# Substitutions in an antibody Fv designed against a Thermosipho stress response protein

The target is an Asp23/Gls24 family envelope stress response protein from Thermosipho.

Target sequence (residues cited without a prefix): MEFEQGSINISDEVLKEIAFRSFIEILNPEEKDVKKLKKNIEIERTPDDNVIVYVKTVAPYGQSLVEFGKKIMKNISENIQRMTELQVTAVNVSITDVVEKIETAQKEEEE

Starting Fv (heavy chain H: and light chain L:, each numbered sequentially): VH: QVQLKQSGAELVRPGASVKLSCKASGYDLTKGYINWLKKRPGQGLEWIARILPSFDSVYYNENFKDKATLTAEKSSSNVYMQLSSLTSEDSAVYFCARLIRVGPGSSIYLLDVWGTGTTVTVSS VL: DIVMTQSQKFMSTSGGDRVSITCKTSQNVKKYVAWFQQKPGQSPKLLIYSASNRHTGVSDRFTGSGSGTEFIFTISYAQSEDLADYFCHQLYNLPYTFGAGTKLELK

Predicted structure:
């Protein structure tokens, strides 16, 4: 981002951190160690310096998967735009499984 | 050395489906995108779709959304494109190509590595 | 969709001469244009990206210039191994689009 006094550059790592924390707020996992879930976030930059976010997640059983995904999309988009003033073109959410309880260790067992 | 190896030529009947494969080697398939493109004689390349395999995230050209389906098998480093309801208009050479970013934070992307191409012939 | 127009379908060379190919875009794509070479029976090879940057391992005989809506690809000393089809390509917006190509032939 360019200004009369100089420039501000917001790294992909910062965008990933904002997206990750925004995602965790919605996912609300029971386990405390959530940092391994950050690999489920990916950032793309467009030519107009807009942001696309990719999220891979499990969803809780018994509720609308579409509404769960929309909550993630909204929270990530709003927080990135509010904190960075960069526009978010899309938040692409991939729901890979439906589970009774949200636990951070589920992806570790598959490896 | 990064390589994309594509499956062999296909001769198919109108109305059938075909599944083309693209096998990546020399890099981690979960890093970056695989794109599919169509080439017919006398015409420019047409971009069909791309997949981000880590996220099973696919973006389709509107003109191909009812024709092509992309999937990935990460364990074998394969990406697949299924073409359905084939017609003579689908006879072409189909390429897969890797899309990567020039560097961290860049909005500049490259189609830097291309597969060998798969010729599909729809006989009628 | 962004239309990529290469008005020259064919160009001839006697060898050793300078060849320039023009690509025009239907809208402003800033610098997000690449150039490819394709020989018969082969896959495309990336030569130039971001309008003017040579891809790794590409001869300095190949150069690119332009921005916005007009781009030029130049071969400074055309050689027999340069006989091929050359395409422009935009990476500004999806769907990605390509020029129809210019075939460089021996005179």
């Amino acid at each position: 981002m360019e200004f009369e006094q100089g420039s501000i550059n917001i790294s992909d790592e910062v965008l990933k951190e904002i997206a990750f924390r925004s995602f965790i707020e919605i996912l609300n996992p029971e386990e405390k160690d959530v940092k391994k879930l950050k690999k489920n976030i990916e950032i793309e930059r467009t030519p107009d310096d807009n942001v696309i976010v990719y999220v891979k997640t499990v969803a809780p059983y018994g509720q609308s998967l579409v509404e769960f995904g929309k909550k993630i999309m909204k929270n990530i988009s709003e927080n990135i735009q509010r904190m960075t003033e960069l526009q978010v073109t899309a938040v692409n959410v991939s729901i890979t499984d439906v589970v009774e309880k949200i636990e951070t260790a589920q992806k570790e067992e598959e490896e | 050395q990064v390589q994309l190896k594509q499956s062999g030529a296909e001769l198919v009947r109108p109305g059938a489906s075909v599944k083309l494969s693209c096998k990546a080697s020399g890099y981690d398939l979960t890093k970056g995108y695989i794109n599919w493109l169509k080439k017919r004689p006398g015409q420019g390349l047409e971009w069909i779709a791309r997949i981000l395999p880590s996220f099973d995230s696919v973006y389709y050209n509107e003109n191909f959304k009812d024709k092509a389906t992309l999937t990935a098998e990460k364990s074998s480093s394969n990406v697949y494109m299924q073409l359905s309801s084939l017609t003579s208009e689908d006879s072409a050479v189909y390429f897969c190509a890797r899309l990567i970013r020039v560097g961290p934070g860049s909005s500049i992307y490259l189609l830097d590595v291309w597969g060998t191409g798969t010729t599909v012939t729809v006989s009628s | 969709d962004i239309v990529m127009t290469q008005s020259q379908k064919f160009m001839s060379t006697s060898g050793g001469d300078r060849v320039s190919i023009t690509c025009k875009t239907s809208q402003n794509v800033k610098k997000y244009v690449a150039w490819f070479q394709q020989k018969p029976g082969q896959s495309p090879k990336l030569l130039i990206y971001s309008a003017s940057n040579r891809h790794t391992g590409v001869s300095d005989r190949f150069t690119g210039s332009g921005s916005g809506t007009e781009f030029i690809f130049t071969i400074s000393y055309a050689q027999s191994e340069d006989l091929a089809d050359y395409f422009c390509h935009q990476l500004y917006n999806l769907p990605y689009t390509f020029g129809a190509g210019t075939k460089l032939e021996l005179k």

All structures and effects on binding described here are computed predictions, not laboratory measurements.

## Step 1: H:p.Gly105Leu/H:p.Tyr109His

This pair of CDR-H3 substitutions is expected to reduce affinity relative to the starting design. H:Gly105 makes a backbone hydrogen bond to target Asp12, whereas leucine packs against Ser11 instead. H:Tyr109 grazes Glu44 and Arg45, histidine grazes only Arg45, and H:Ser107 loses contact with Thr46. The loop may need glycine's flexibility to reach Asp12. The starting design remains the running best.

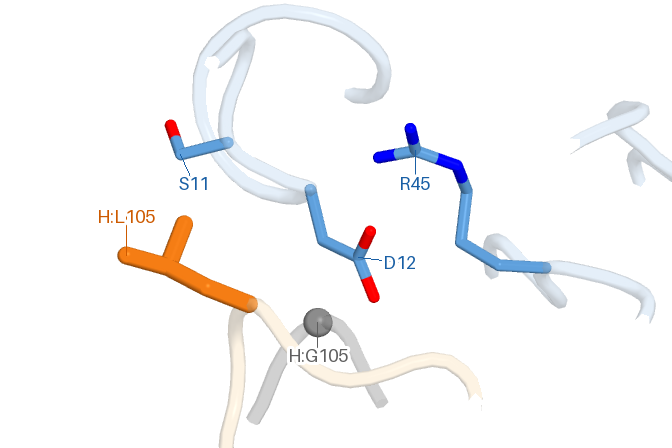
H:p.Gly105Leu near Ser11, Asp12 and Arg45, with the old side chain gray, the new one orange and target residues blue. In every panel, a dashed line is a polar contact in that particular model; a bond that most other predictions lack is treated as absent in the text.

## Step 2: H:p.Ser57Thr/H:p.Arg101His

Predicted affinity decreases with these substitutions, and neither is kept. In CDR-H2, H:Thr57 rests on Tyr54 as serine does. In CDR-H3, H:Arg101 forms a salt bridge with Asp12, which the shorter, mostly neutral histidine scarcely reaches. The H:Tyr33 hydrogen bond to Tyr54 and the H:Ser107 contact with Thr46 also disappear. Loss of the charge pair is a plausible cause.

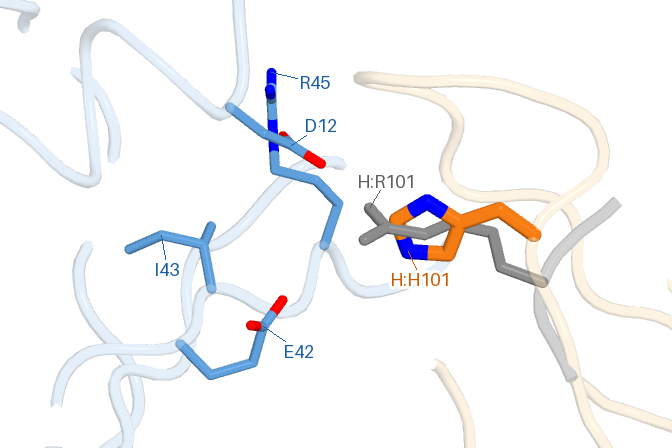
H:p.Arg101His with target Asp12, Glu42, Ile43 and Arg45.

## Step 3: H:p.Tyr109Trp/L:p.Tyr92Ile

The combination is predicted to be severely damaging and is discarded. No reliable binding arrangement emerges, so only the original contacts can be described. L:Tyr92, in CDR-L3, lies against Pro47 and Asp48 and hydrogen-bonds to the latter, which isoleucine's side chain cannot do. Tryptophan adds bulk at H:109, near Glu44 and Arg45. Either change could be responsible.

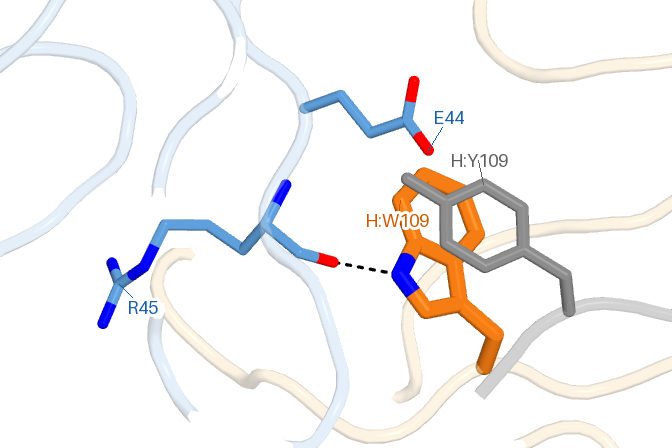
H:p.Tyr109Trp with target Glu44 and Arg45.

## Step 4: H:p.Arg50Tyr/H:p.Leu52Asp/H:p.Arg101Leu

Predicted affinity decreases sharply, leaving the running best unchanged. The variant cannot be placed on the target with confidence. In the starting design, H:Arg50 of CDR-H2 pairs with Glu44, H:Arg101 pairs with Asp12, and H:Leu52 packs on Tyr54. Removing both positive charges while adding a carboxylate probably suits this acidic surface poorly.

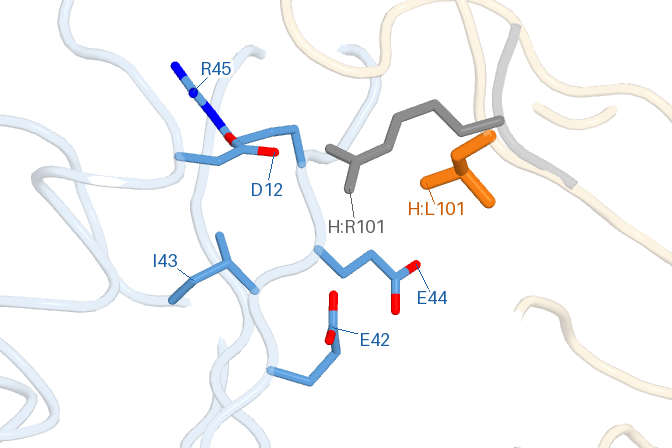
H:p.Arg101Leu laid onto the earlier design's pose, with target Asp12, Glu42, Glu44 and Arg45.

## Step 5: H:p.Arg50Gly/H:p.Ser107Asp/L:p.Tyr32Leu

These substitutions are expected to reduce affinity and are not retained. Beforehand, H:Arg50 forms its salt bridge with Glu44, H:Ser107 packs against Arg45 and Thr46, and L:Tyr32 of CDR-L1 rests on Pro47 and hydrogen-bonds to its backbone. None of the replacements keeps a stable target contact. The Fv docks differently, suggesting that the original residues together help set its orientation.

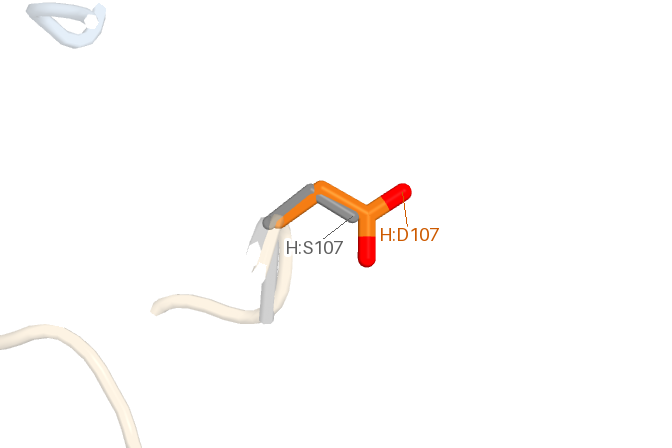
H:p.Ser107Asp with the old binder laid onto the new pose and no target residue close enough to be drawn.

## Step 6: H:p.Phe55Leu/L:p.Lys30Ile

A large decrease in predicted affinity follows, and the pair is dropped. H:Phe55, in CDR-H2, spans Asn40, Ile41, Glu42, Tyr54, Val55 and Lys56, mostly strand residues, while L:Lys30 of CDR-L1 forms a salt bridge with Asp48. The variant has no dependable bound model. Leucine may cover the strands less well than a flat ring, and isoleucine cannot supply the charge.

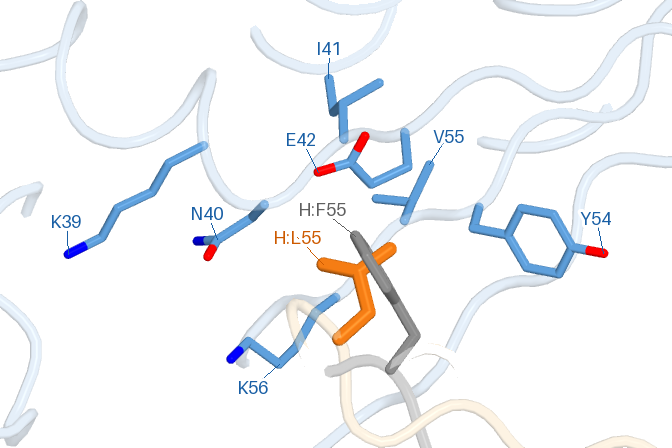
H:p.Phe55Leu with target Asn40, Ile41, Glu42, Tyr54, Val55 and Lys56.

## Step 7: H:p.Tyr33Phe/H:p.Pro104Asp

This pair is expected to enhance affinity and becomes the running best. In CDR-H1, H:Phe33 packs against Glu44 and Tyr54, to which tyrosine had hydrogen-bonded. In CDR-H3, H:Pro104 has no lasting target contact, but aspartate packs on Ser11 and Asp12 and hydrogen-bonds to the Asp12 backbone. These contacts may outweigh the repulsion between the two aspartates, although neither substitution is tested alone.

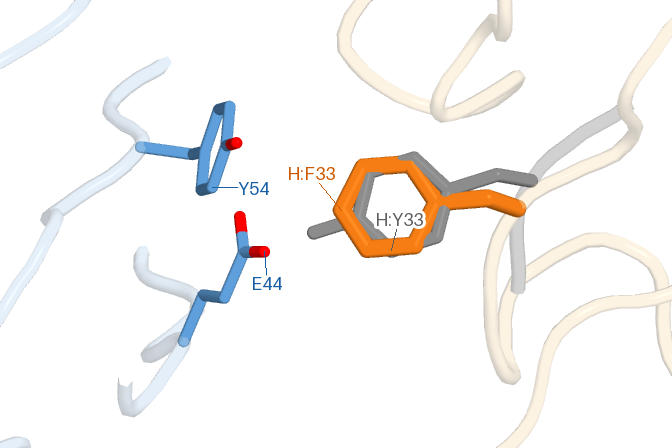
H:p.Tyr33Phe with target Glu44 and Tyr54.

## Step 8: L:p.Tyr92Leu

On its own, this substitution is predicted to be damaging, so tyrosine stays. Leucine preserves the packing on Pro47 but loses the hydrogen bond to Asp48, and H:Ser107 no longer rests on Thr46. Hydrophobic contact alone appears insufficient beside this acidic target loop.

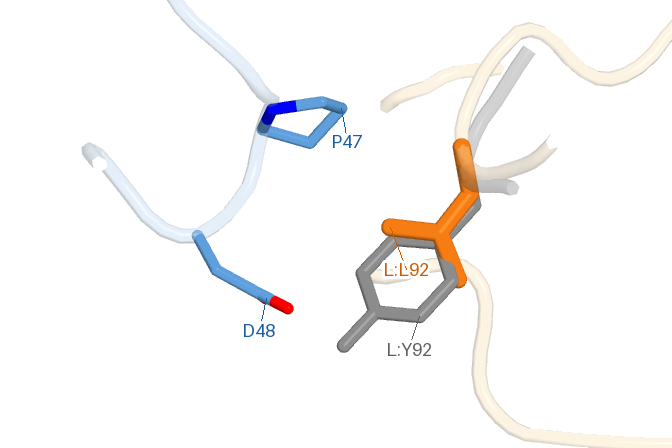
L:p.Tyr92Leu with target Pro47 and Asp48.

## Step 9: H:p.Phe33Ile/H:p.Tyr109Glu

These changes are expected to reduce affinity greatly and are rejected. In the running best, H:Phe33 packs on Glu44 and Tyr54, and H:Tyr109 now hydrogen-bonds to the Arg45 backbone. The variant yields no trustworthy complex. Glutamate cannot ordinarily replace tyrosine as a hydrogen-bond donor and may be repelled by Glu44, while isoleucine offers less packing surface than a ring.

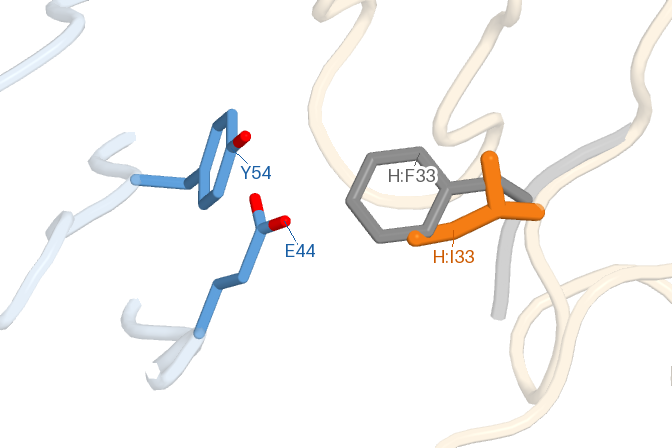
H:p.Phe33Ile laid onto the earlier design's pose, with target Glu44 and Tyr54.

## Step 10: H:p.Phe33Ile/H:p.Ser54Glu

The pair is predicted to be tolerated, with no clear gain, and the running best stands. H:Ile33 loses Tyr54 and only brushes Glu44. In CDR-H2, H:Ser54 makes a backbone hydrogen bond to Lys56, whereas glutamate packs against that lysine and forms a salt bridge. H:Tyr59 gains a hydrogen bond to Asn92, and H:Asp104 loses its bond to the Asp12 backbone. Gains and losses may cancel.

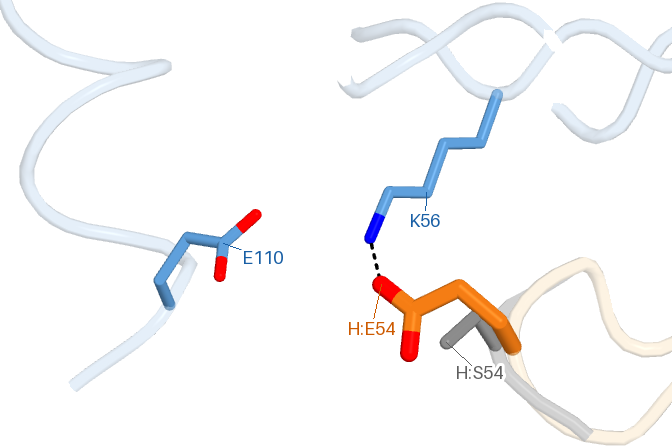
H:p.Ser54Glu with target Lys56 and Glu110.

## Step 11: H:p.Arg50Lys/H:p.Ser107Tyr/L:p.Tyr92Leu

Predicted affinity decreases steeply, and none of these is carried forward. H:Lys50 keeps the Glu44 salt bridge. H:Tyr107 packs on and hydrogen-bonds to Arg45 but lacks serine's contact with Thr46, and L:Leu92 again forfeits the Asp48 bond. Elsewhere, H:Tyr59 engages Tyr54 and H:Tyr109 packs on Arg45, while H:Asp104 stops packing on Asp12. The contacts do not readily explain a loss so much larger than in step 8.

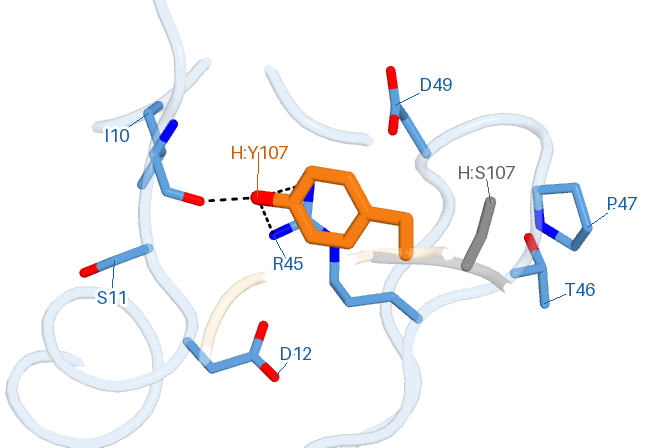
H:p.Ser107Tyr with target Ser11, Asp12, Arg45, Thr46, Pro47 and Asp49.

## Step 12: L:p.Leu91Tyr

Predicted affinity is essentially unchanged, and the substitution is not adopted. Both side chains at this CDR-L3 position only skim Pro47. H:Ser107 gains packing on Pro47, and H:Arg101 packs against the like-charged Arg45. The position appears peripheral to the interface.

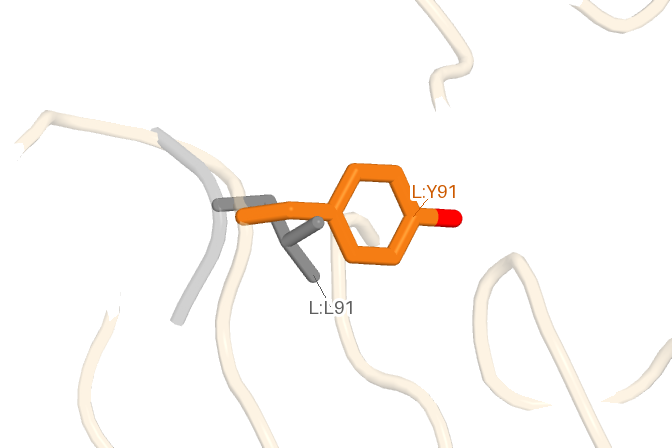
L:p.Leu91Tyr, with no target residue close enough to be drawn.

## Step 13: H:p.Ser57Asn/H:p.Arg101Lys/L:p.Tyr32Phe

Together these are predicted to be advantageous, and all enter the running best. H:Asn57 still packs on Tyr54, and L:Phe32 on Pro47. H:Lys101 retains the Asp12 salt bridge, unlike histidine in step 2, but gives up arginine's hydrogen bond to the Ile43 backbone. H:Ser107 gains a hydrogen bond to the Thr46 backbone, while H:Asp104 ceases to pack on Asp12. These modest shifts do not identify the source of the gain.

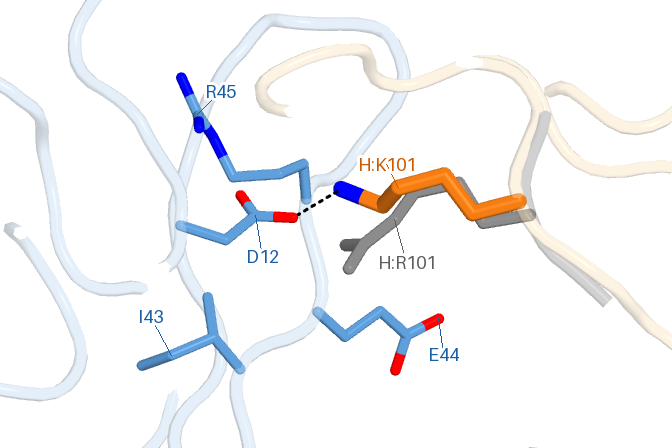
H:p.Arg101Lys with target Asp12, Ile43, Glu44 and Arg45.

## Step 14: H:p.Leu52Ile/H:p.Tyr109Ile

This pair is predicted to be strongly damaging and is set aside. H:Ile52 packs on Tyr54 as leucine does, but H:Phe33 loses its contact with that ring. H:Ile109 has no persistent target contact, so tyrosine's hydrogen bond to the Arg45 backbone is gone. Both the missing bond and the disturbed packing around Tyr54 may contribute.

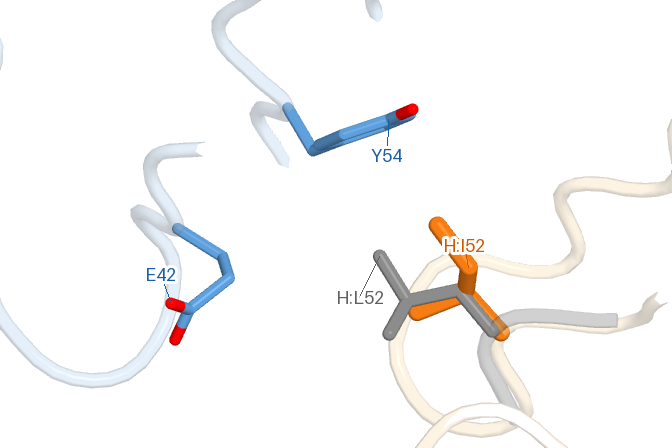
H:p.Leu52Ile with target Glu42 and Tyr54.

## Step 15: H:p.Phe33Trp

Tryptophan is predicted to be tolerated without improving on the running best, which keeps phenylalanine. Both residues pack against Glu44 and Tyr54. The site appears to accept a larger ring but gain nothing from it.

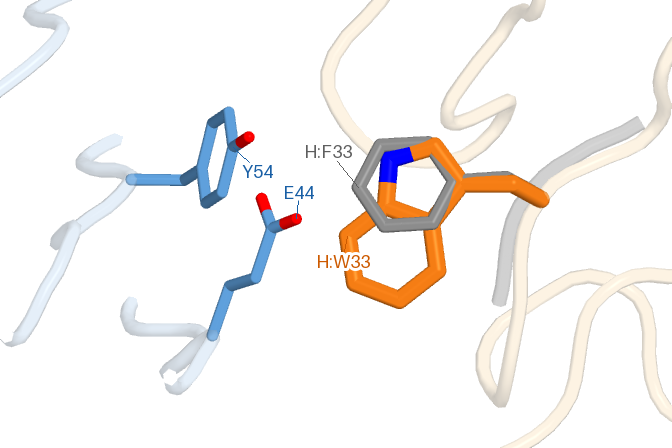
H:p.Phe33Trp with target Glu44 and Tyr54.

## Step 16: H:p.Phe33Leu

With leucine here, predicted affinity decreases, and phenylalanine is retained. The packing on Glu44 and Tyr54 disappears, as does the H:Ser107 bond to the Thr46 backbone. An H:Tyr59 hydrogen bond to Asn92 and renewed H:Asp104 packing on Asp12 evidently do not compensate. Leucine, like isoleucine, seems to lack a ring's reach, which fits the idea that H:Glu54 offset a loss in step 10.

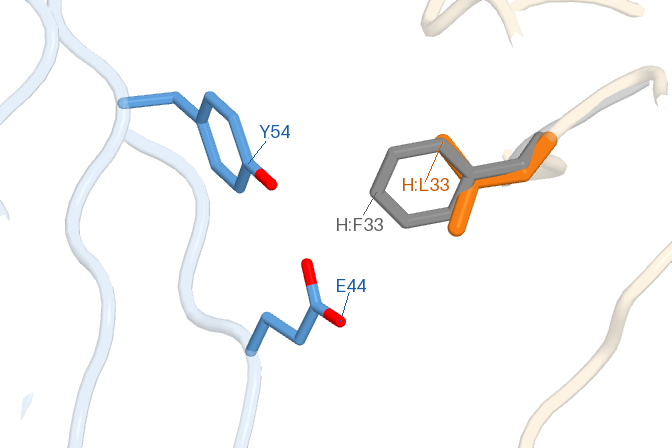
H:p.Phe33Leu with target Glu44 and Tyr54.

## Step 17: H:p.Ser54Trp

This substitution is expected to enhance affinity and joins the running best. Tryptophan keeps serine's backbone hydrogen bond to Lys56, packs against Lys39 and Lys56, and hydrogen-bonds to Asn40 and the Lys39 backbone. H:Gly105 also gains a backbone bond to Arg45. The indole probably helps by covering the long aliphatic portions of the lysines, extending the interface beside H:Phe55.

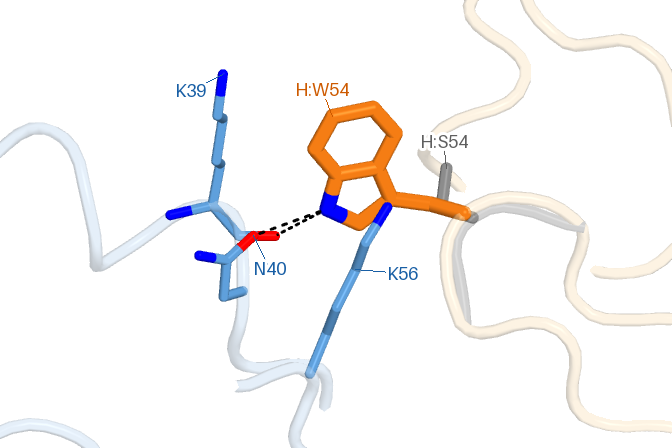
H:p.Ser54Trp with target Lys39, Asn40 and Lys56.

## Final design

The best design overall carries H:p.Tyr33Phe/H:p.Ser54Trp/H:p.Ser57Asn/H:p.Arg101Lys/H:p.Pro104Asp/L:p.Tyr32Phe. Its predicted affinity is far higher than that of the starting Fv, and its interface is modelled with confidence.

Final sequence: VH: QVQLKQSGAELVRPGASVKLSCKASGYDLTKGFINWLKKRPGQGLEWIARILPWFDNVYYNENFKDKATLTAEKSSSNVYMQLSSLTSEDSAVYFCARLIKVGDGSSIYLLDVWGTGTTVTVSS VL: DIVMTQSQKFMSTSGGDRVSITCKTSQNVKKFVAWFQQKPGQSPKLLIYSASNRHTGVSDRFTGSGSGTEFIFTISYAQSEDLADYFCHQLYNLPYTFGAGTKLELK

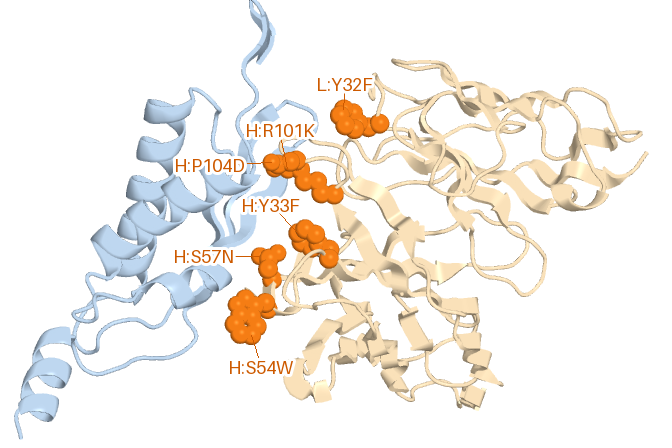
The whole final complex, with the target pale blue, the binder pale orange and side chains that differ from the start as orange spheres.

## What the predictions favor against this target

On the target's strands and the adjoining helix, the predictions favor aromatic coverage: tryptophan at H:54 against Lys39 and Lys56, and phenylalanine or tryptophan at H:33 against Glu44 and Tyr54. H:Phe55 spreads across the strands, with H:Leu52 and H:Asn57 completing the packing on Tyr54.

The favored designs meet the target's acidic residues with long, positive side chains: H:Arg50 for Glu44, lysine or arginine at H:101 for Asp12, and L:Lys30 for Asp48. The Pro47–Asp48 loop is served by a ring at L:32 and by L:Tyr92, which supplies both packing and a hydrogen bond. In CDR-H3, H:Asp104, the small H:Gly105 and H:Ser107, and H:Tyr109 hydrogen-bond to Asp12, Arg45 and Thr46, largely through backbone atoms.

The predictions most directly disfavor leucine at H:33 or L:92. They also argue against removing the salt bridges, enlarging H:Gly105 or H:Ser107, and replacing H:Phe55 or H:Tyr109, although those changes appear only in combination and their individual costs are uncertain.